The target is a bacterial NIL domain-containing protein. Its site runs from a group of strands, across a loop, to a helix bearing acidic side chains, and an 88-residue minibinder meets it with two helices.

Target sequence: MAKRFFSFTFPEDLVQEPVIYSLVRRYGLDPIVFKALVTSSGGWLVVQLTGEDQNIDRAIVDLRCRGAHVIEGDDKLLELVEPSTVSSVKVRLRLPQDKVIDPIYSAMIINHDVVINIRQARIDRDQGTVDIEISGTLDAIDSAIEALKKDGIAVGPIEGNVIE

Starting binder: SMEIEALDELAYIEFHFNDLASKFEKKKGDPVYLNAYQDQFRKLKAVYEKIKEKFKDVLTPKVLKAIKELDENFDKVLKEVDDLIAAN

Predicted structure:
């Protein structure tokens, strides 16, 4: 029994096939999936395969013959393959007078899997402004910002601010 | 083979580039996102540059074609995002 780690990159036509199901049924392997991403142009998996070395080798040959690209690594493969998943954006929120930032902050953390750093808050004669940094994956940041906009909060870039 | 290993790692870069570029196309009109995408393209390019160095002695026609296409793609998108940041 061997435990081996792989990154698979699939062309679009191979994404429509049940690859994980095939690894179990055809080759008797026990897969653990660490990452999976499917897009309009293909698929990507980071997976641990446990089973007989010969069956793992046969599965890899089969996948390559079907057009998959295979990178074999060790248990650190996730660190090498995904070094750039966390990003941040700095935004200025313009809050309507009836909004309080504390519930908004909590909802962003709970609902969108982001980290918020509140940098500066100001109350103008018109409305409050809050400068924040939102950290997470690009998808999580996008989800959080879209939710803010749907809740009536104006979200824009920080302009003319050279202090940070 | 070394050619196969190089093509496998270049395919990994190509996949993640295409995903990132697709998301960027949807968000490039909103200045809030520009620096985050610039950072992500730069990080992916850094990984790509390490792969090119790793396989610098494996310059078969297939590997060279993949490298040429990726070089052009990175240069184009990084110029575009830089220009958008400068305009805002």
């Amino acid at each position: 029994m061997a435990k081996r780690f792989f990154s698979f990159t699939f062309p679009e036509d191979l994404v429509q096939e049940p690859v994980i199901y095939s690894l179990v049924r055809r080759y008797g392997l026990d897969p653990i999936v660490f990452k999976a991403l499917v897009t309009s142009s293909g698929g990507w998996l980071v997976v641990q395969l446990t089973g007989e070395d010969q069956n793992i080798d046969r599965a890899i040959v089969d996948l390559r013959c079907r057009g998959a690209h295979v990178i074999e690594g060790d248990d650190k493969l996730l660190e090498l393959v995904e070094p750039s998943t966390v990003s941040s954006v700095k935004v200025r929120l313009r809050l309507p007078q009836d909004k309080v930032i504390d519930p908004i902050y909590s909802a962003m953390i709970i609902n969108h899997d982001v980290v918020i750093n509140i940098r500066q808050a100001r109350i103008d004669r018109d409305q409050g402004t809050v400068d924040i940094e939102i950290s997470g994956t690009l998808d999580a940041i996008d989800s959080a910002i879209e939710a803010l906009k749907k809740d009536g909060i104006a979200v824009g870039p920080i302009e003319g601010n050279v202090i940070e | 083979s070394m050619e196969i290993e190089a093509l496998d790692e270049l395919a990994y870069i190509e996949f993640h580039f295409n995903d990132l570029a697709s998301k960027f196309e949807k968000k490039k009109g909103d200045p809030v996102y520009l620096n985050a995408y610039q950072d992500q393209f730069r990080k992916l390019k850094a990984v790509y540059e390490k792969i090119k160095e790793k396989f610098k002695d494996v310059l078969t026609p297939k590997v060279l074609k993949a490298i040429k296409e990726l070089d052009e793609n990175f240069d184009k998108v990084l110029k575009e995002v830089d220009d958008l940041i400068a305009a805002n």

Every structure and binding change here comes from a computer prediction, and none is measured. Each variant is made from the incumbent, the best design so far, and compared with it.

## V47L

Q: Binder Val47, in helix 2, packs against target Pro83. What does V47L do to predicted binding strength?

A: It is essentially unaffected, so the incumbent stays. Leucine only grazes target Leu80, apparently trading one small nonpolar contact for another.

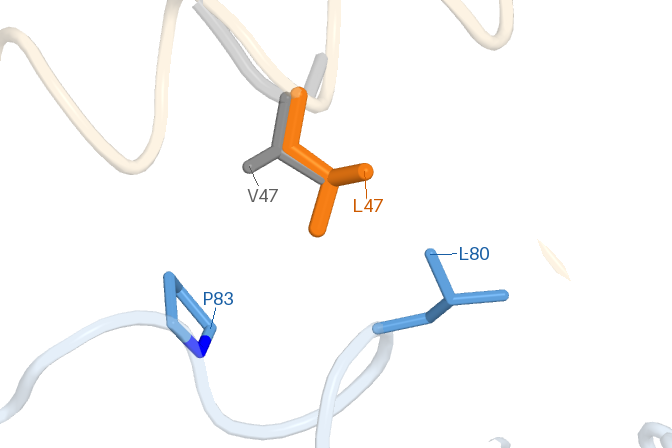
V47L near target Leu80 and Pro83, with the old side chain gray, the new one orange and target residues blue. Throughout, dashed lines are the polar contacts of just the one model drawn; the text counts only contacts that most of the models share.

## Y33F

Q: Binder Tyr33, in helix 2, hydrogen-bonds to target Asp142 and packs against it and Ile145. Is the predicted binding worse after Y33F?

A: Yes, it is worse, and no reliable pose emerges. Phenylalanine keeps the ring but lacks the hydroxyl, suggesting that the bond to Asp142 matters.

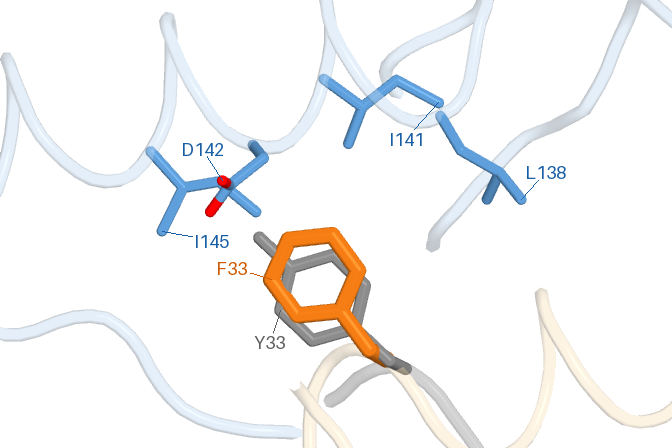
Y33F beside target Leu138, Ile141, Asp142 and Ile145.

## E5K and H16F

Q: In binder helix 1, Glu5 has no steady target contact and His16 rests on target Trp44. Are E5K and H16F together positive, negative or null for predicted affinity?

A: Null, most likely, and neither is kept. Lys5 also finds no partner, while Phe16 replaces one ring against Trp44 with another.

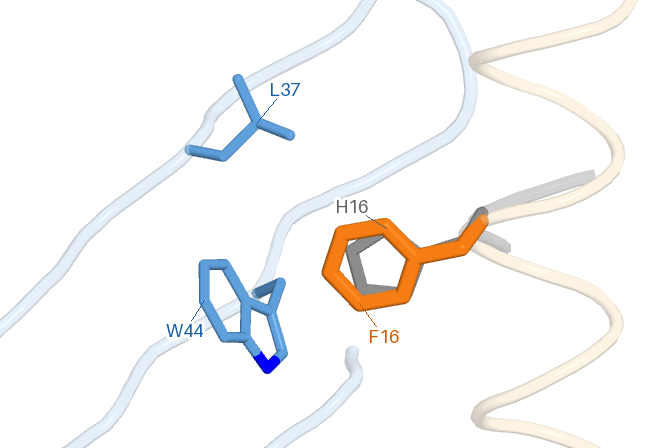
H16F beside target Leu37 and Trp44.

## K27N and Q40D

Q: Binder Lys27, in helix 1, forms salt bridges with target Asp142 and Glu146. Binder Gln40, in helix 2, hydrogen-bonds to target Ser87 and the backbone of Ser84 and Val86, and touches Leu138. How do K27N and Q40D affect predicted binding strength?

A: It decreases, and the pose becomes uncertain. Asparagine cannot form salt bridges, and aspartate lacks glutamine's reach and hydrogen-bond donor. Either edit could be responsible.

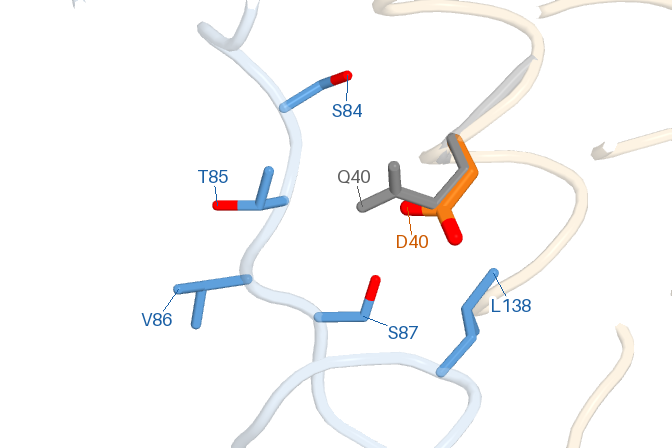
Q40D, with the variant laid onto the earlier pose, near target Ser84, Val86, Ser87 and Leu138.

## E14R

Q: Binder Glu14, in helix 1, makes no lasting target contact. Does E14R give a worse predicted binder?

A: No, it is about the same, and the incumbent stays. Arg14 finds no partner either, which may explain why reversing the charge matters little. Binder Pro31 gains a contact with target Pro157, to no evident benefit.

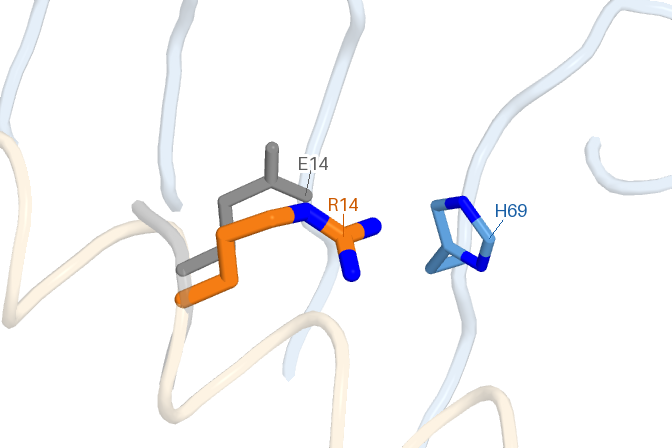
E14R near target His69.

## Q40E

Q: Binder Gln40 hydrogen-bonds to target Ser87 and the nearby loop backbone. Is Q40E alone positive, negative or null for predicted affinity?

A: Negative, most likely, with no dependable pose. Glutamate has the same reach, so the likely problem is exchanging an amide that donates hydrogen bonds for a negative charge.

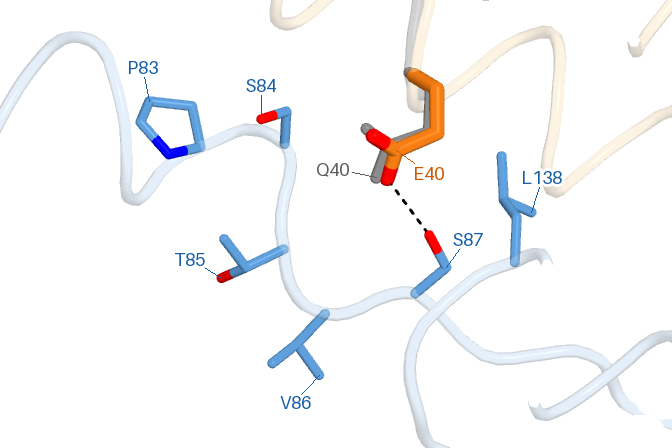
Q40E beside the target stretch from Pro83 to Ser87 and Leu138.

## E9Y and V47Q

Q: Binder Glu9, in helix 1, lies against target Ile71, and binder Val47 against target Pro83. How do E9Y and V47Q affect predicted binding strength?

A: It increases, and this variant becomes the incumbent. Tyr9 covers target Ile71 and Val81. Gln47 keeps the Pro83 contact and hydrogen-bonds to the backbone of target Leu80 and Glu82. Both broader packing and new bonds could help, and their shares cannot be separated.

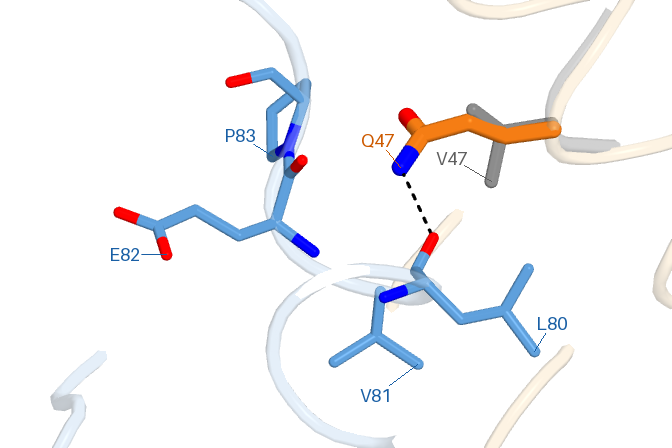
V47Q beside target Leu80, Val81, Glu82 and Pro83.

## K43Y

Q: Binder Lys43, in helix 2, now just brushes target Ser84 and Val86. Is the predicted binding worse after K43Y?

A: No, it is better, and Tyr43 joins Tyr9 and Gln47 in the incumbent. It lies along target Pro83, Ser84 and Thr85 and hydrogen-bonds to the Glu82 backbone, while binder Gln40 gains a bond to the Thr85 backbone. This fuller hold on the loop seems to outweigh packing lost by binder Tyr9, Tyr12 and Lys27.

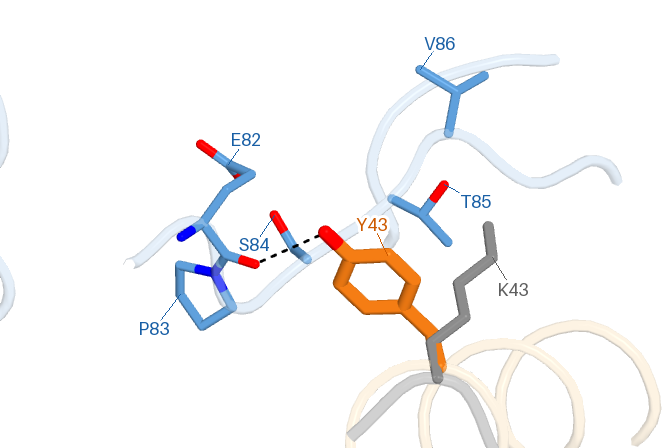
K43Y along the target stretch from Glu82 to Val86.

## Y9F and Q38R

Q: Binder Tyr9 packs on target Ile71, while Gln38, in binder helix 2, has no steady target contact. Are Y9F and Q38R positive, negative or null for predicted affinity?

A: Negative, most likely. Arg38 finds no partner, and Phe9 moves to target Leu77 and Leu80. Binder Asp8 loses its hold on target His69 and Val70, hinting that this end of helix 1 shifts, though either edit might contribute.

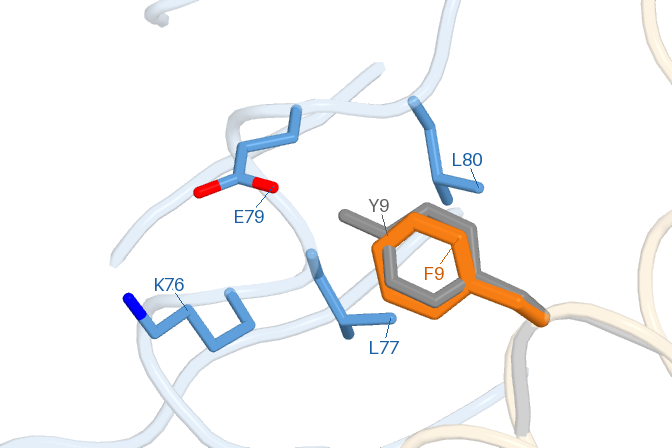
Y9F, with the old binder laid onto the new pose, near target Lys76, Leu77, Glu79 and Leu80.

## F24W and Y43K

Q: Phe24, in binder helix 1, has no steady target contact, while binder Tyr43 covers the target loop and bonds to its Glu82 backbone. What do F24W and Y43K do to predicted binding strength?

A: It decreases. Trp24 makes no lasting contact, Lys43 touches only target Ser84, and binder Gln40 loses its bond to target Thr85. Undoing K43Y is the likely cause, although Trp24 is not tested alone.

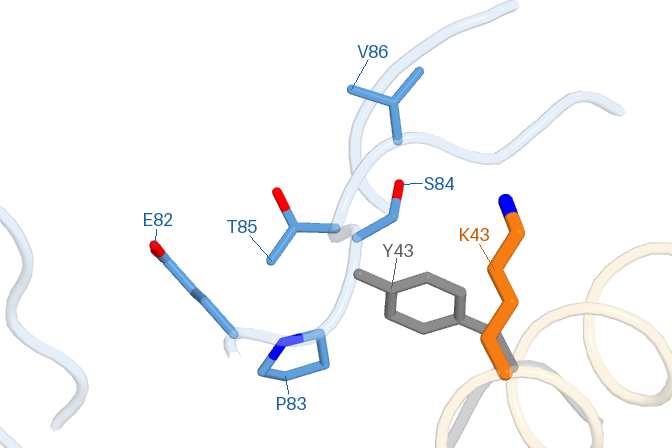
Y43K along the target stretch from Glu82 to Val86.

## Y12V

Q: Binder Tyr12, in helix 1, packs against target Trp44, Ile71 and Val81 and hydrogen-bonds to the backbone of Val81 and Glu82. Is the predicted binding worse after Y12V?

A: Yes, it is worse. Valine reaches only Val81, and binder Tyr43 also loses its bond to Glu82. A small side chain with no hydroxyl probably cannot link the target's strands and loop as tyrosine does.

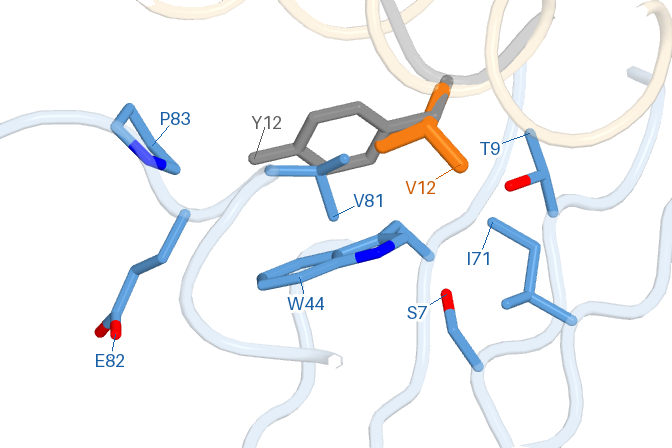
Y12V among target Trp44, Ile71, Val81 and Glu82.

## Y9F

Q: Binder Tyr9 sits against target Ile71. Is Y9F alone positive, negative or null for predicted affinity?

A: Negative, most likely. The ring again moves to target Leu77 and Leu80, and binder Asp8 again leaves target His69 and Val70, so Q38R is not needed for that shift. Tyr9 shows no hydrogen bond to the target, but without its hydroxyl the ring may prefer the leucines and draw the helix along.

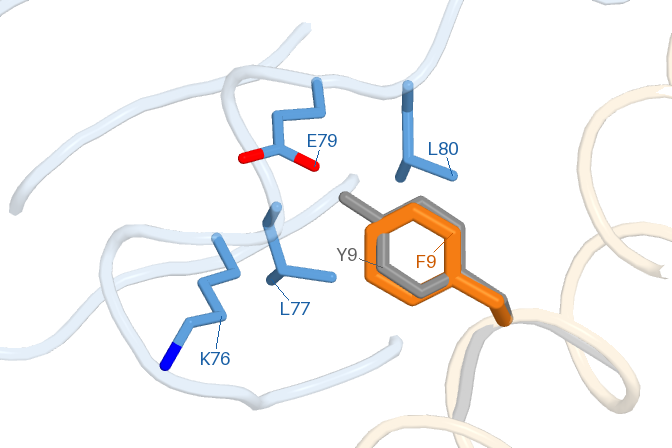
Y9F, with the old binder laid onto the new pose, beside target Lys76, Leu77, Glu79 and Leu80.

## H16F

Q: Binder His16 now touches both Trp44 and Pro83 of the target. How does H16F alone affect predicted binding strength?

A: It decreases sharply. Phe16 keeps both contacts and adds target Glu82, but binder Tyr12, Tyr43 and Gln47 all lose their bonds to that residue's backbone. The larger, nonpolar ring may disrupt this network. That would fit the earlier null result alongside E5K, when the binder had neither Tyr43 nor Gln47.

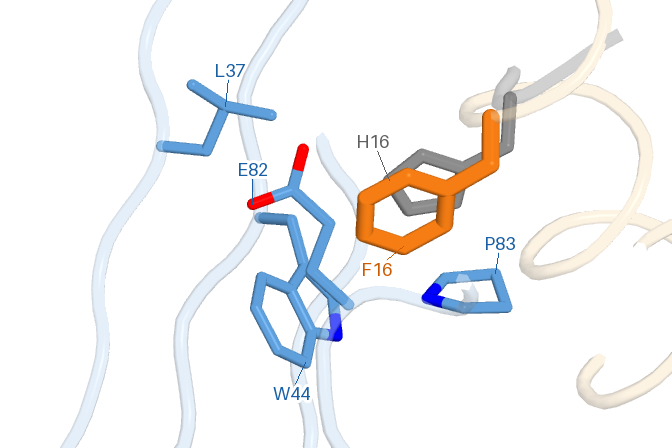
H16F beside target Leu37, Trp44, Glu82 and Pro83.

## Y9F and Q40N

Q: Binder Tyr9 touches target Ile71, while binder Gln40 bonds to target Ser87 and the Thr85 backbone and touches Leu138. Is the predicted binding worse after Y9F and Q40N?

A: Yes, far worse. The shorter Asn40 keeps Ser87 and Leu138 but misses Thr85. Phe9 moves to target Lys76, Leu77 and Leu80, binder Asp8 loses target Arg64 and His69, and binder Glu5 nears the like-charged target Asp74. The drop exceeds that of Y9F alone, suggesting that Q40N adds to the cost.

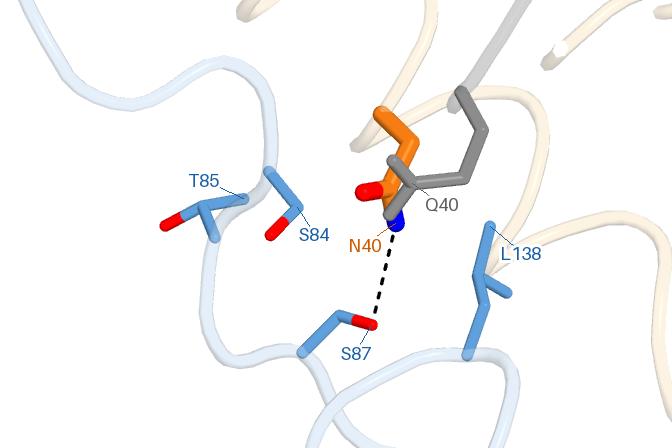
Q40N near target Ser84, Thr85, Ser87 and Leu138.

## D19P

Q: Binder Asp19, within helix 1, rests against target Thr39. Is D19P positive, negative or null for predicted affinity?

A: Strongly negative, most likely. Pro19 has no steady target contact, and binder Phe15 loses target Leu37. Proline lacks the backbone NH that a helix needs, so distortion probably matters more than the lost Thr39 contact.

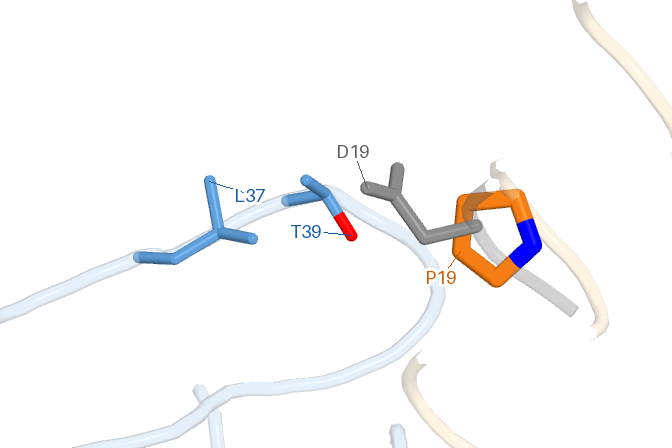
D19P near target Leu37 and Thr39.

## Q47Y

Q: Binder Gln47 hydrogen-bonds to the backbone of target Glu82. What does Q47Y do to predicted binding strength?

A: It decreases sharply. Tyrosine packs against target Leu80 and Val81 but loses the bond. A slim, flexible amide seems to suit this spot better than a bulky ring.

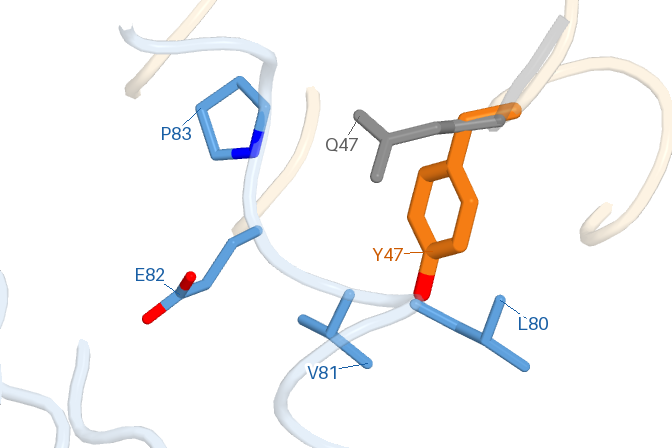
Q47Y beside target Leu80, Val81, Glu82 and Pro83.

## What the target wants

The best design carries E9Y, K43Y and V47Q. It is predicted to bind far better than the start, with a confidently modelled interface.

Final binder: SMEIEALDYLAYIEFHFNDLASKFEKKKGDPVYLNAYQDQFRYLKAQYEKIKEKFKDVLTPKVLKAIKELDENFDKVLKEVDDLIAAN

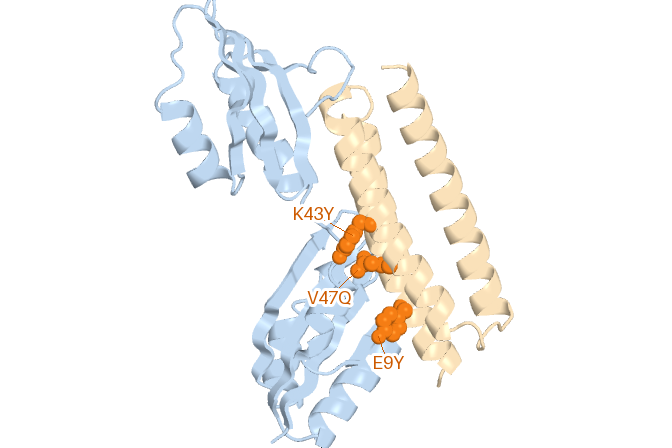
The final complex, with the target pale blue, the binder pale orange and side chains that differ from the start as orange spheres.

The predictions favor a binder that hydrogen-bonds to the target loop's backbone. Binder Tyr12, Tyr43 and Gln47 converge on target Glu82, with His16 alongside, while binder Gln40 supplies a long, neutral amide for target Thr85 and Ser87. Tyrosine is preferred to phenylalanine at binder position 9, against target Ile71, and at position 33, against target Asp142.

Other contacts persist but are not tested individually. Binder Phe15 lies on the strands around target Trp44, and binder Val32 and Tyr37 provide further packing. Binder Asp8, Lys23, Lys27 and Asp30 pair with target Arg64, Asp139, Asp142/Glu146 and Lys149, respectively.

On the binder, the predictions argue against an acidic or shorter side chain at 40, a small one at 12, a bulky ring at 47, proline within helix 1, and phenylalanine at 16 once the Glu82 network is in place.